# Mutating a nanobody against RelE

The target is the bacterial addiction module toxin RelE.

Target sequence: MSWAISWEKRALKELAKLDRQHRTRVVEAVEGLAKDPFQGTAIEGQWEGLRRLRVGSYRVIYALDRGQLLVLVLRVGHRREVYR

Starting nanobody, numbered sequentially along the chain: QVQLVETGGGLVQPGGSLRLSCTASGFTFKFILMNWVRQAPGKGLEWLSRILAKTGKPKYADSVKGRFTISRDNAKNTLYLQMNSLQPDDTAVYFCAREAFGSPPGIDGLDSWGQGTQVTVSS

The predicted pose of the binder on its target:
Amino acid sequence: MSWAISWEKRALKELAKLDRQHRTRVVEAVEGLAKDPFQGTAIEGQWEGLRRLRVGSYRVIYALDRGQLLVLVLRVGHRREVYR
Amino acid sequence: QVQLVETGGGLVQPGGSLRLSCTASGFTFKFILMNWVRQAPGKGLEWLSRILAKTGKPKYADSVKGRFTISRDNAKNTLYLQMNSLQPDDTAVYFCAREAFGSPPGIDGLDSWGQGTQVTVSS
Repeated sequence: MSWAISWEKRALKELAKLDRQHRTRVVEAVEGLAKDPFQGTAIEGQWEGLRRLRVGSYRVIYALDRGQLLVLVLRVGHRREVYR
Repeated sequence: QVQLVETGGGLVQPGGSLRLSCTASGFTFKFILMNWVRQAPGKGLEWLSRILAKTGKPKYADSVKGRFTISRDNAKNTLYLQMNSLQPDDTAVYFCAREAFGSPPGIDGLDSWGQGTQVTVSS
């Protein structure tokens, strides 16, 4: 069963700022979530319920809606910056 | 697009109660930390409360602790603020706001705001 991928506007803007090589790697990693949405790690603390996917030095913050089979991409950024 | 609409404001006598509602659309509400903020006439913004998305655990500013209760209904995409023991100093425009992941705590971390609802506490 394949999940749908949806990107919030902020995540699309953040993706567009990456250079082409990193942008391609991130997009490919996110597309893999359609088949295996749980491969990222669960986020703990106040944002519990969200997940994080590591792509080299970059992080993708996403959520899963199991009822809609939806992966919602919320943020994309370098590991030092995605938490700002 | 993100929309937040506050309702439930009005005129109330000192000691009275009001329940504010905030209806959210344009994002997946159940994953997002939500906040209430107010602005009294001629004053700056004052953060009041935040509620976690999954657990529903709240936090409150000292000025409202014990009198105000934040809650959410994720099935209805709605945030609530129950306000009890209201006093004239609680007169303000009340805003709901969406918290951005990874942003600083407090008001600077809020990326989407409603238009607000007026609460007036007067005899």

All structures and outcomes here are computational predictions, and none has been tested experimentally.

## F101→P

What happens when proline replaces F101 in the nanobody's CDR3? Predicted binding is stronger, and this becomes the working design.

Phenylalanine lies against RelE's I43, W47, L50, I61, R75 and Y83. Proline covers less, touching W47, L74 and R75, but keeps the backbone hydrogen bond to R75. Elsewhere, the binder gains hydrogen bonds to target E8 and Q46, while losing a salt bridge to E8 and a backbone bond to R84. Proline's rigid ring may hold the loop in a suitable shape.

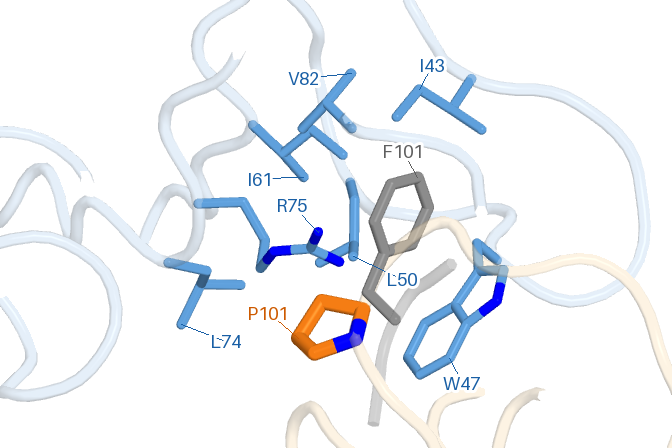
F101→P, with the old side chain gray, the new one orange and target residues, including W47, L74 and R75, blue. Only one of the repeated predictions is pictured each time, with dashes for its possible hydrogen bonds; the text goes by what most predictions agree on, which may be fewer bonds.

## P105→Y

How does tyrosine fare in place of P105, further along CDR3? It scores below the working design, so proline stays.

Either residue rests against target Q46, and the larger ring finds no additional partner. The contacts leave the decline unexplained.

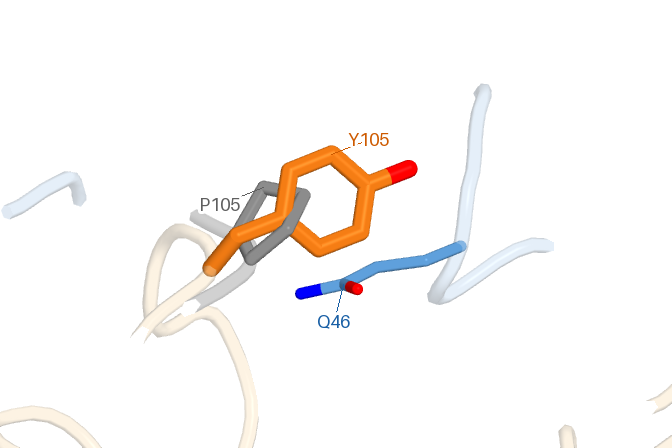
P105→Y beside target Q46.

## E99→W

What if the acidic E99 in CDR3 becomes tryptophan? The modelled interaction gets weaker, and the mutation is dropped.

Glutamate hydrogen-bonds to target Q46 and touches W47. Tryptophan touches both but lacks that bond, and binder R50 also loses its bond to Q46. The bulky ring may disturb this polar arrangement more than new contacts with target L74 and E48 can repay.

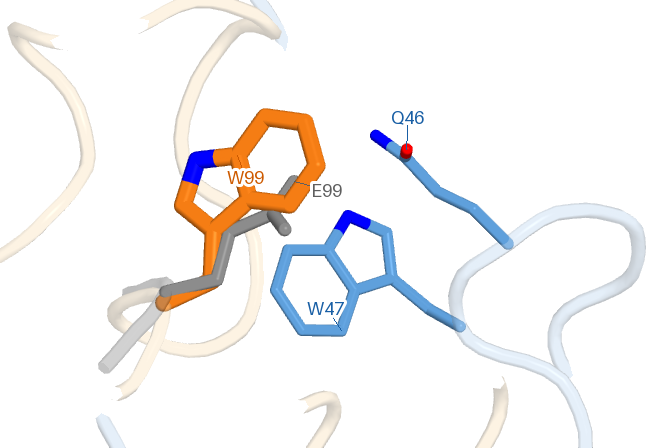
E99→W with target Q46 and W47.

## K54→L

Can leucine stand in for K54 in CDR2? The calculation strongly disfavors it, and lysine remains.

Lysine lies along target E48 and forms a salt bridge with it, which leucine cannot do. Losing the positive charge is a plausible cause, but the mutant complex is modelled too uncertainly to describe its contacts.

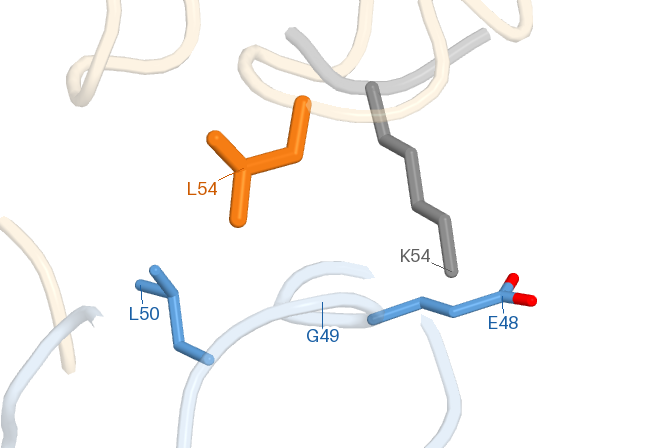
K54→L near target E48, G49 and L50.

## L33→I

Does it matter if L33 in CDR1 becomes its isomer, isoleucine? The mutant outperforms the working design in silico and takes its place.

Both side chains sit against target Q46 and W47, and binder E99 and S103 actually lose hydrogen bonds to Q46. Branching closer to the backbone may fit better here, though the contacts do not explain the gain.

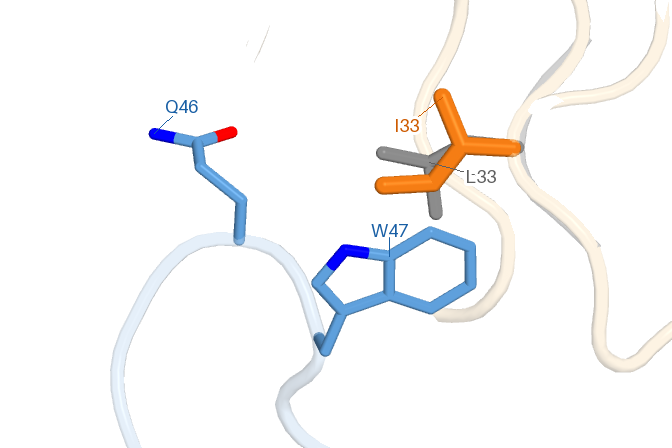
L33→I with target Q46 and W47.

## I32→Y

What does tyrosine do at the neighboring CDR1 position, I32? Predicted binding is much stronger, and the mutation is carried forward.

Isoleucine only grazes target W47. Tyrosine lies against target E8 and L74 and hydrogen-bonds to E8, while binder S103 regains its backbone bond to target Q46. An aromatic ring tipped with a hydroxyl seems well matched to a surface where a hydrophobic side chain adjoins an acid.

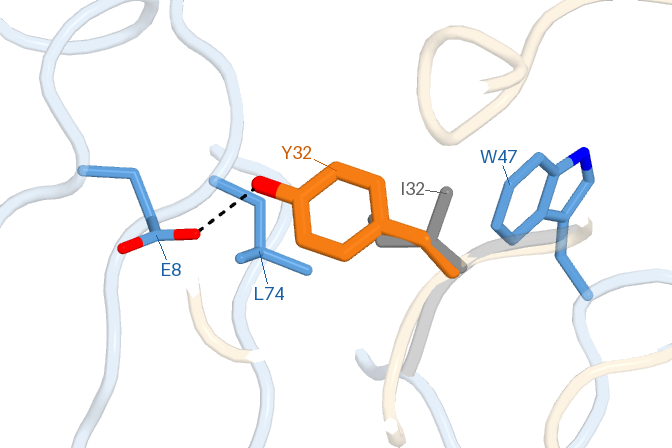
I32→Y among target E8, W47 and L74.

## A100→K

How does the design respond to lysine at A100 in CDR3? It underperforms in silico, so alanine is kept.

Alanine makes only glancing contact with target R10, W47 and R75. Lysine reaches R10 and R75, bringing its positive charge close to theirs, and repulsion is the likely cost. The salt bridge between binder K54 and target E48 also disappears.

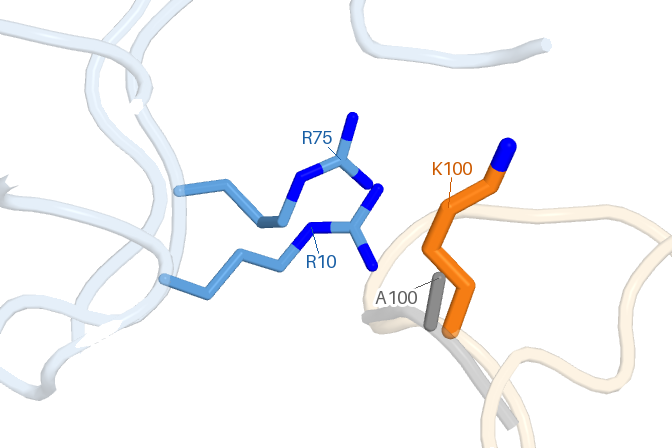
A100→K beside target R10 and R75.

## Y32→L

And if the binder's Y32 becomes leucine? This design scores far below the working design, which keeps tyrosine.

Leucine touches target W47 but gives up tyrosine's contacts with E8 and L74, including the hydrogen bond. A salt bridge from binder R98 to target E8 does not compensate. With both leucine and isoleucine trailing tyrosine, hydrophobicity alone appears insufficient here.

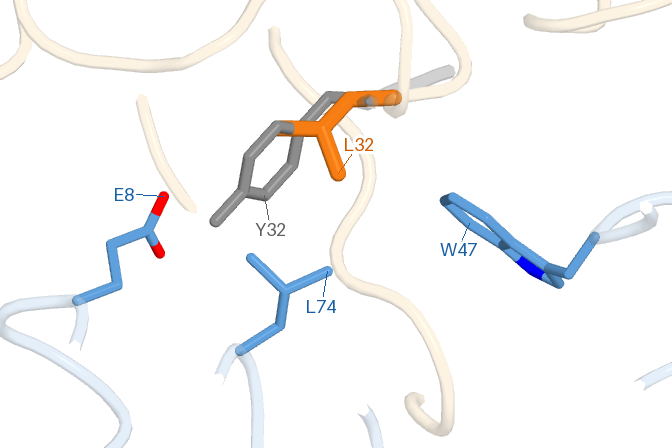
Y32→L among target E8, W47 and L74.

## T28→A

What comes of trimming T28 in CDR1 to alanine? The calculation favors it, making this the working design.

The hydrogen bond to target E8 survives because it uses the backbone, while contact with target L72 is lost. In CDR3, P101 now reaches target L50 and I61, and S103 trades backbone bonds to target Q46 and W47 for a hydrogen bond to R75. The smaller residue may let the nanobody settle differently.

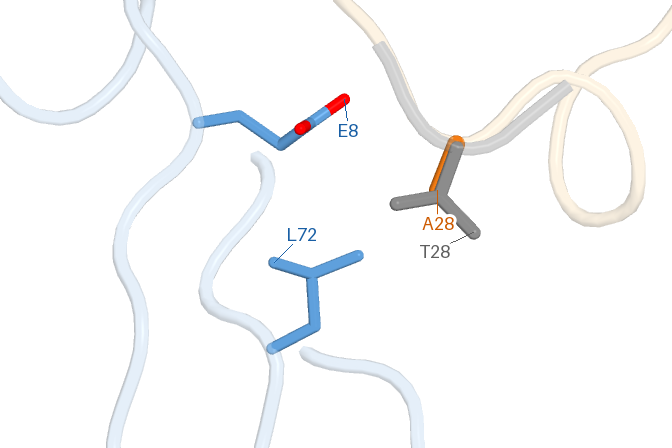
T28→A with target E8 and L72.

## F31→Y

What does adding a hydroxyl to F31 in CDR1 change? Predicted binding is about the same, and phenylalanine stays.

Both rings lie on the hydrophobic patch of target L50, A63 and L72. The hydroxyl gains no hydrogen bond to RelE, suggesting that the ring does the work.

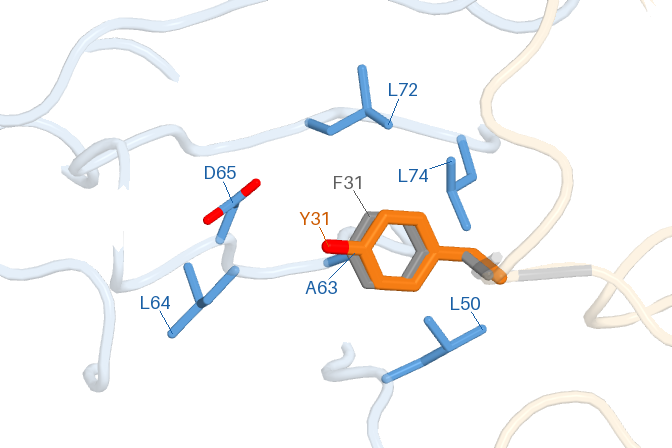
F31→Y with target residues including L50, A63 and L72.

## P101→E

Could glutamate serve at the binder's P101? It underperforms by a wide margin in silico and is set aside.

Proline nestles among target W47, L50, I61, L74 and R75. The mutant cannot be placed reliably on RelE, so its contacts are unknown. Despite the nearby arginine, this largely hydrophobic site probably suits a carboxylate poorly, and proline's rigidity is gone too.

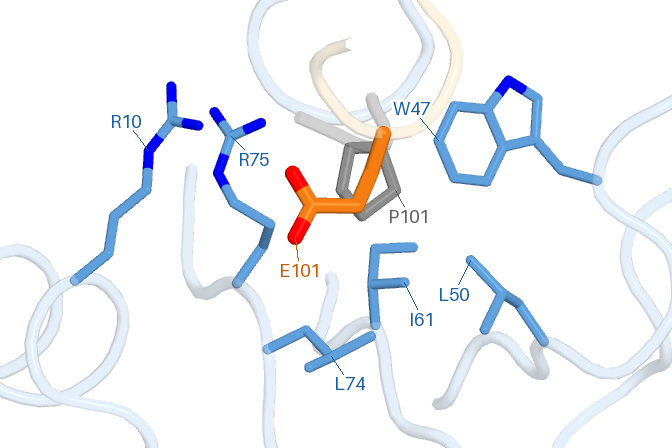
P101→E with target residues including W47, L50, I61 and R75.

## E99→Q

What if the binder's E99 loses its charge but keeps its size, as glutamine? The modelled interaction is essentially unchanged, so glutamate is retained.

Both residues touch target W47. Elsewhere, binder P104 and P105 gain contacts while R50 and P101 lose some, changes that may offset each other. Taken with the tryptophan result, this suggests size matters more than charge here.

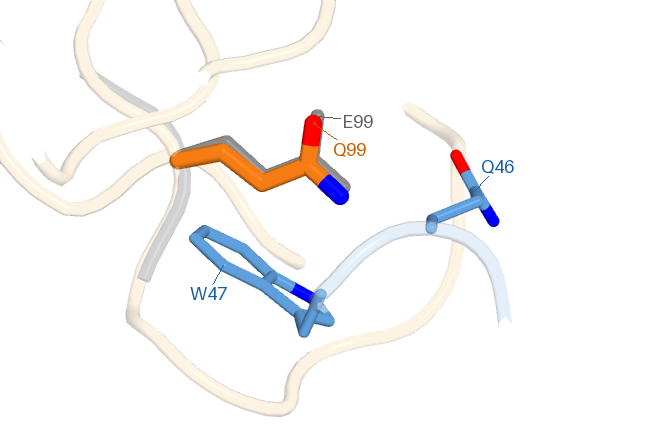
E99→Q with target Q46 and W47.

## P101→I

How does hydrophobic isoleucine compare with the binder's P101? Predicted binding is much weaker, and proline remains.

Isoleucine keeps the backbone bond to target R75 and most of proline's neighbors, but misses I61. Binder F31, S103 and D111 also lose interactions with target L72, R75 and R10, respectively. These scattered losses suggest that proline helps position the surrounding interface.

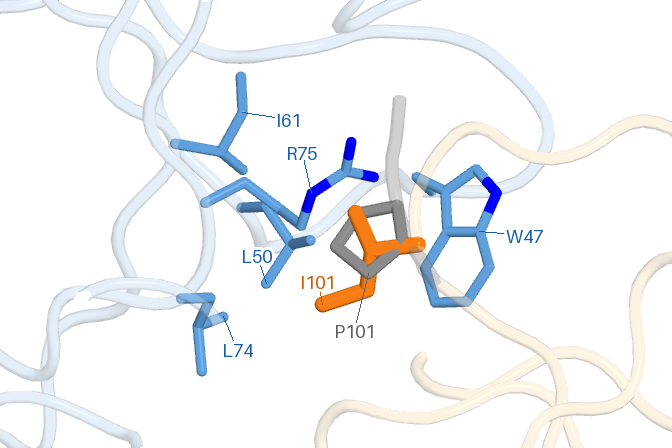
P101→I among target W47, L50, I61, L74 and R75.

## I33→W

What follows when I33 in CDR1 grows into tryptophan? The modelled interaction gets much weaker, so isoleucine stays.

Tryptophan still meets target Q46 and W47, but binder F31, K54 and E99 lose their packing against target L50, E48 and W47, respectively. The large ring may push the surfaces apart.

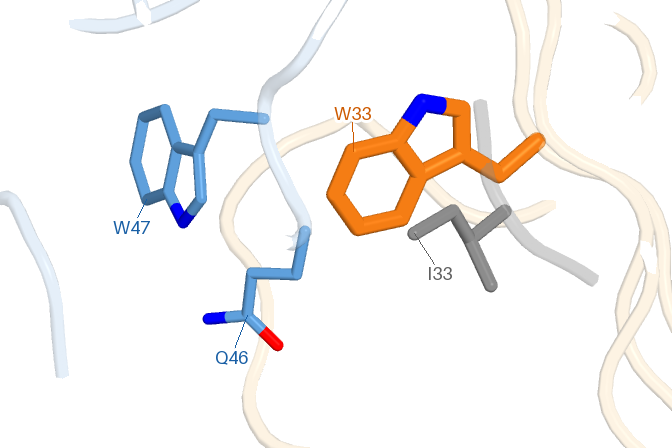
I33→W with target Q46 and W47.

## I33→F

What about phenylalanine, a smaller aromatic, at the same position? It scores far below the working design and is not kept.

Like isoleucine, it touches target Q46 and W47, so the contacts offer no explanation. Together, the variants suggest a preference for a compact aliphatic shape.

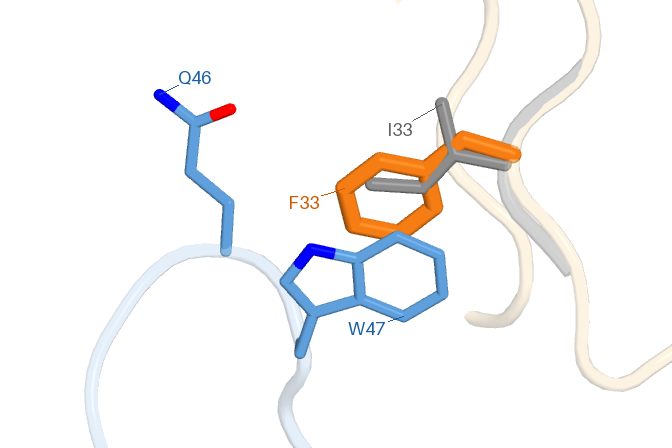
I33→F with target Q46 and W47.

## P101→Y

How does tyrosine do in place of the binder's P101? The calculation disfavors it, leaving the working design unchanged.

Tyrosine keeps the backbone bond to target R75, reaches I43 and hydrogen-bonds to R52. However, it gives up packing against target L74 and R75, and binder S103 and D111 lose interactions with target R75 and R10. As with phenylalanine, extra reach seems worth less than proline's constraint on the loop.

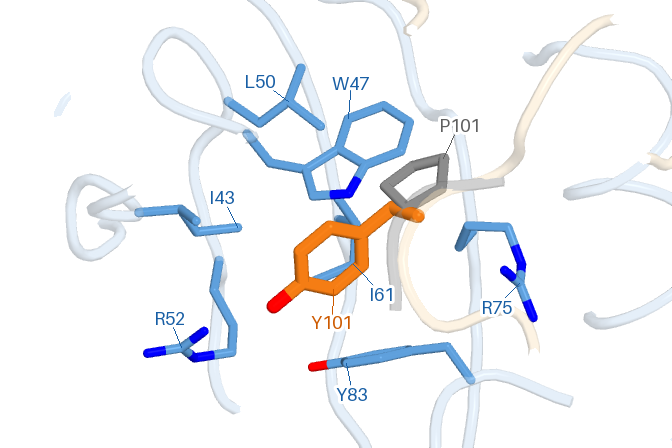
P101→Y with target residues including I43, W47, R52 and R75.

## The resulting design and what RelE asks of a binder

The best design in the series combines T28→A, I32→Y, L33→I and F101→P. Its predicted binding is much stronger than the starting nanobody's, and its interface is modelled with confidence.

Final sequence: QVQLVETGGGLVQPGGSLRLSCTASGFAFKFYIMNWVRQAPGKGLEWLSRILAKTGKPKYADSVKGRFTISRDNAKNTLYLQMNSLQPDDTAVYFCAREAPGSPPGIDGLDSWGQGTQVTVSS

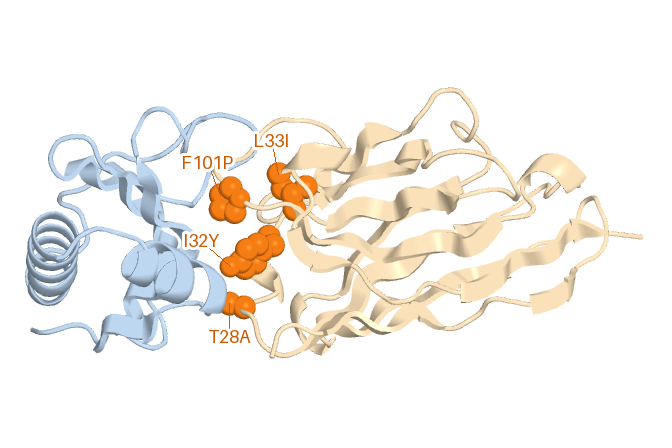
The final complex, with RelE pale blue, the nanobody pale orange and side chains that differ from the start as orange spheres.

In CDR1, the predictions favor a small residue at 28, whose backbone bonds to target E8, and an aromatic ring at 31 over target L50, A63 and L72. They prefer tyrosine at 32, spanning target E8 and L74, and isoleucine at 33 against target Q46 and W47.

In CDR2, they favor lysine at 54 beside target E48. In CDR3, they favor proline at 101, with its ring on the hydrophobic surface around target W47 and its backbone bonded to R75, while glutamate and glutamine serve about equally at 99. Binder K30 and D111 form modelled salt bridges with target D65 and R10, though neither position is varied here.

The calculations disfavor aromatic bulk at binder positions 33, 99 and 105, aliphatic residues at 32, leucine at 54, a positive charge at 100 beside RelE's arginines, and every alternative to proline tried at 101.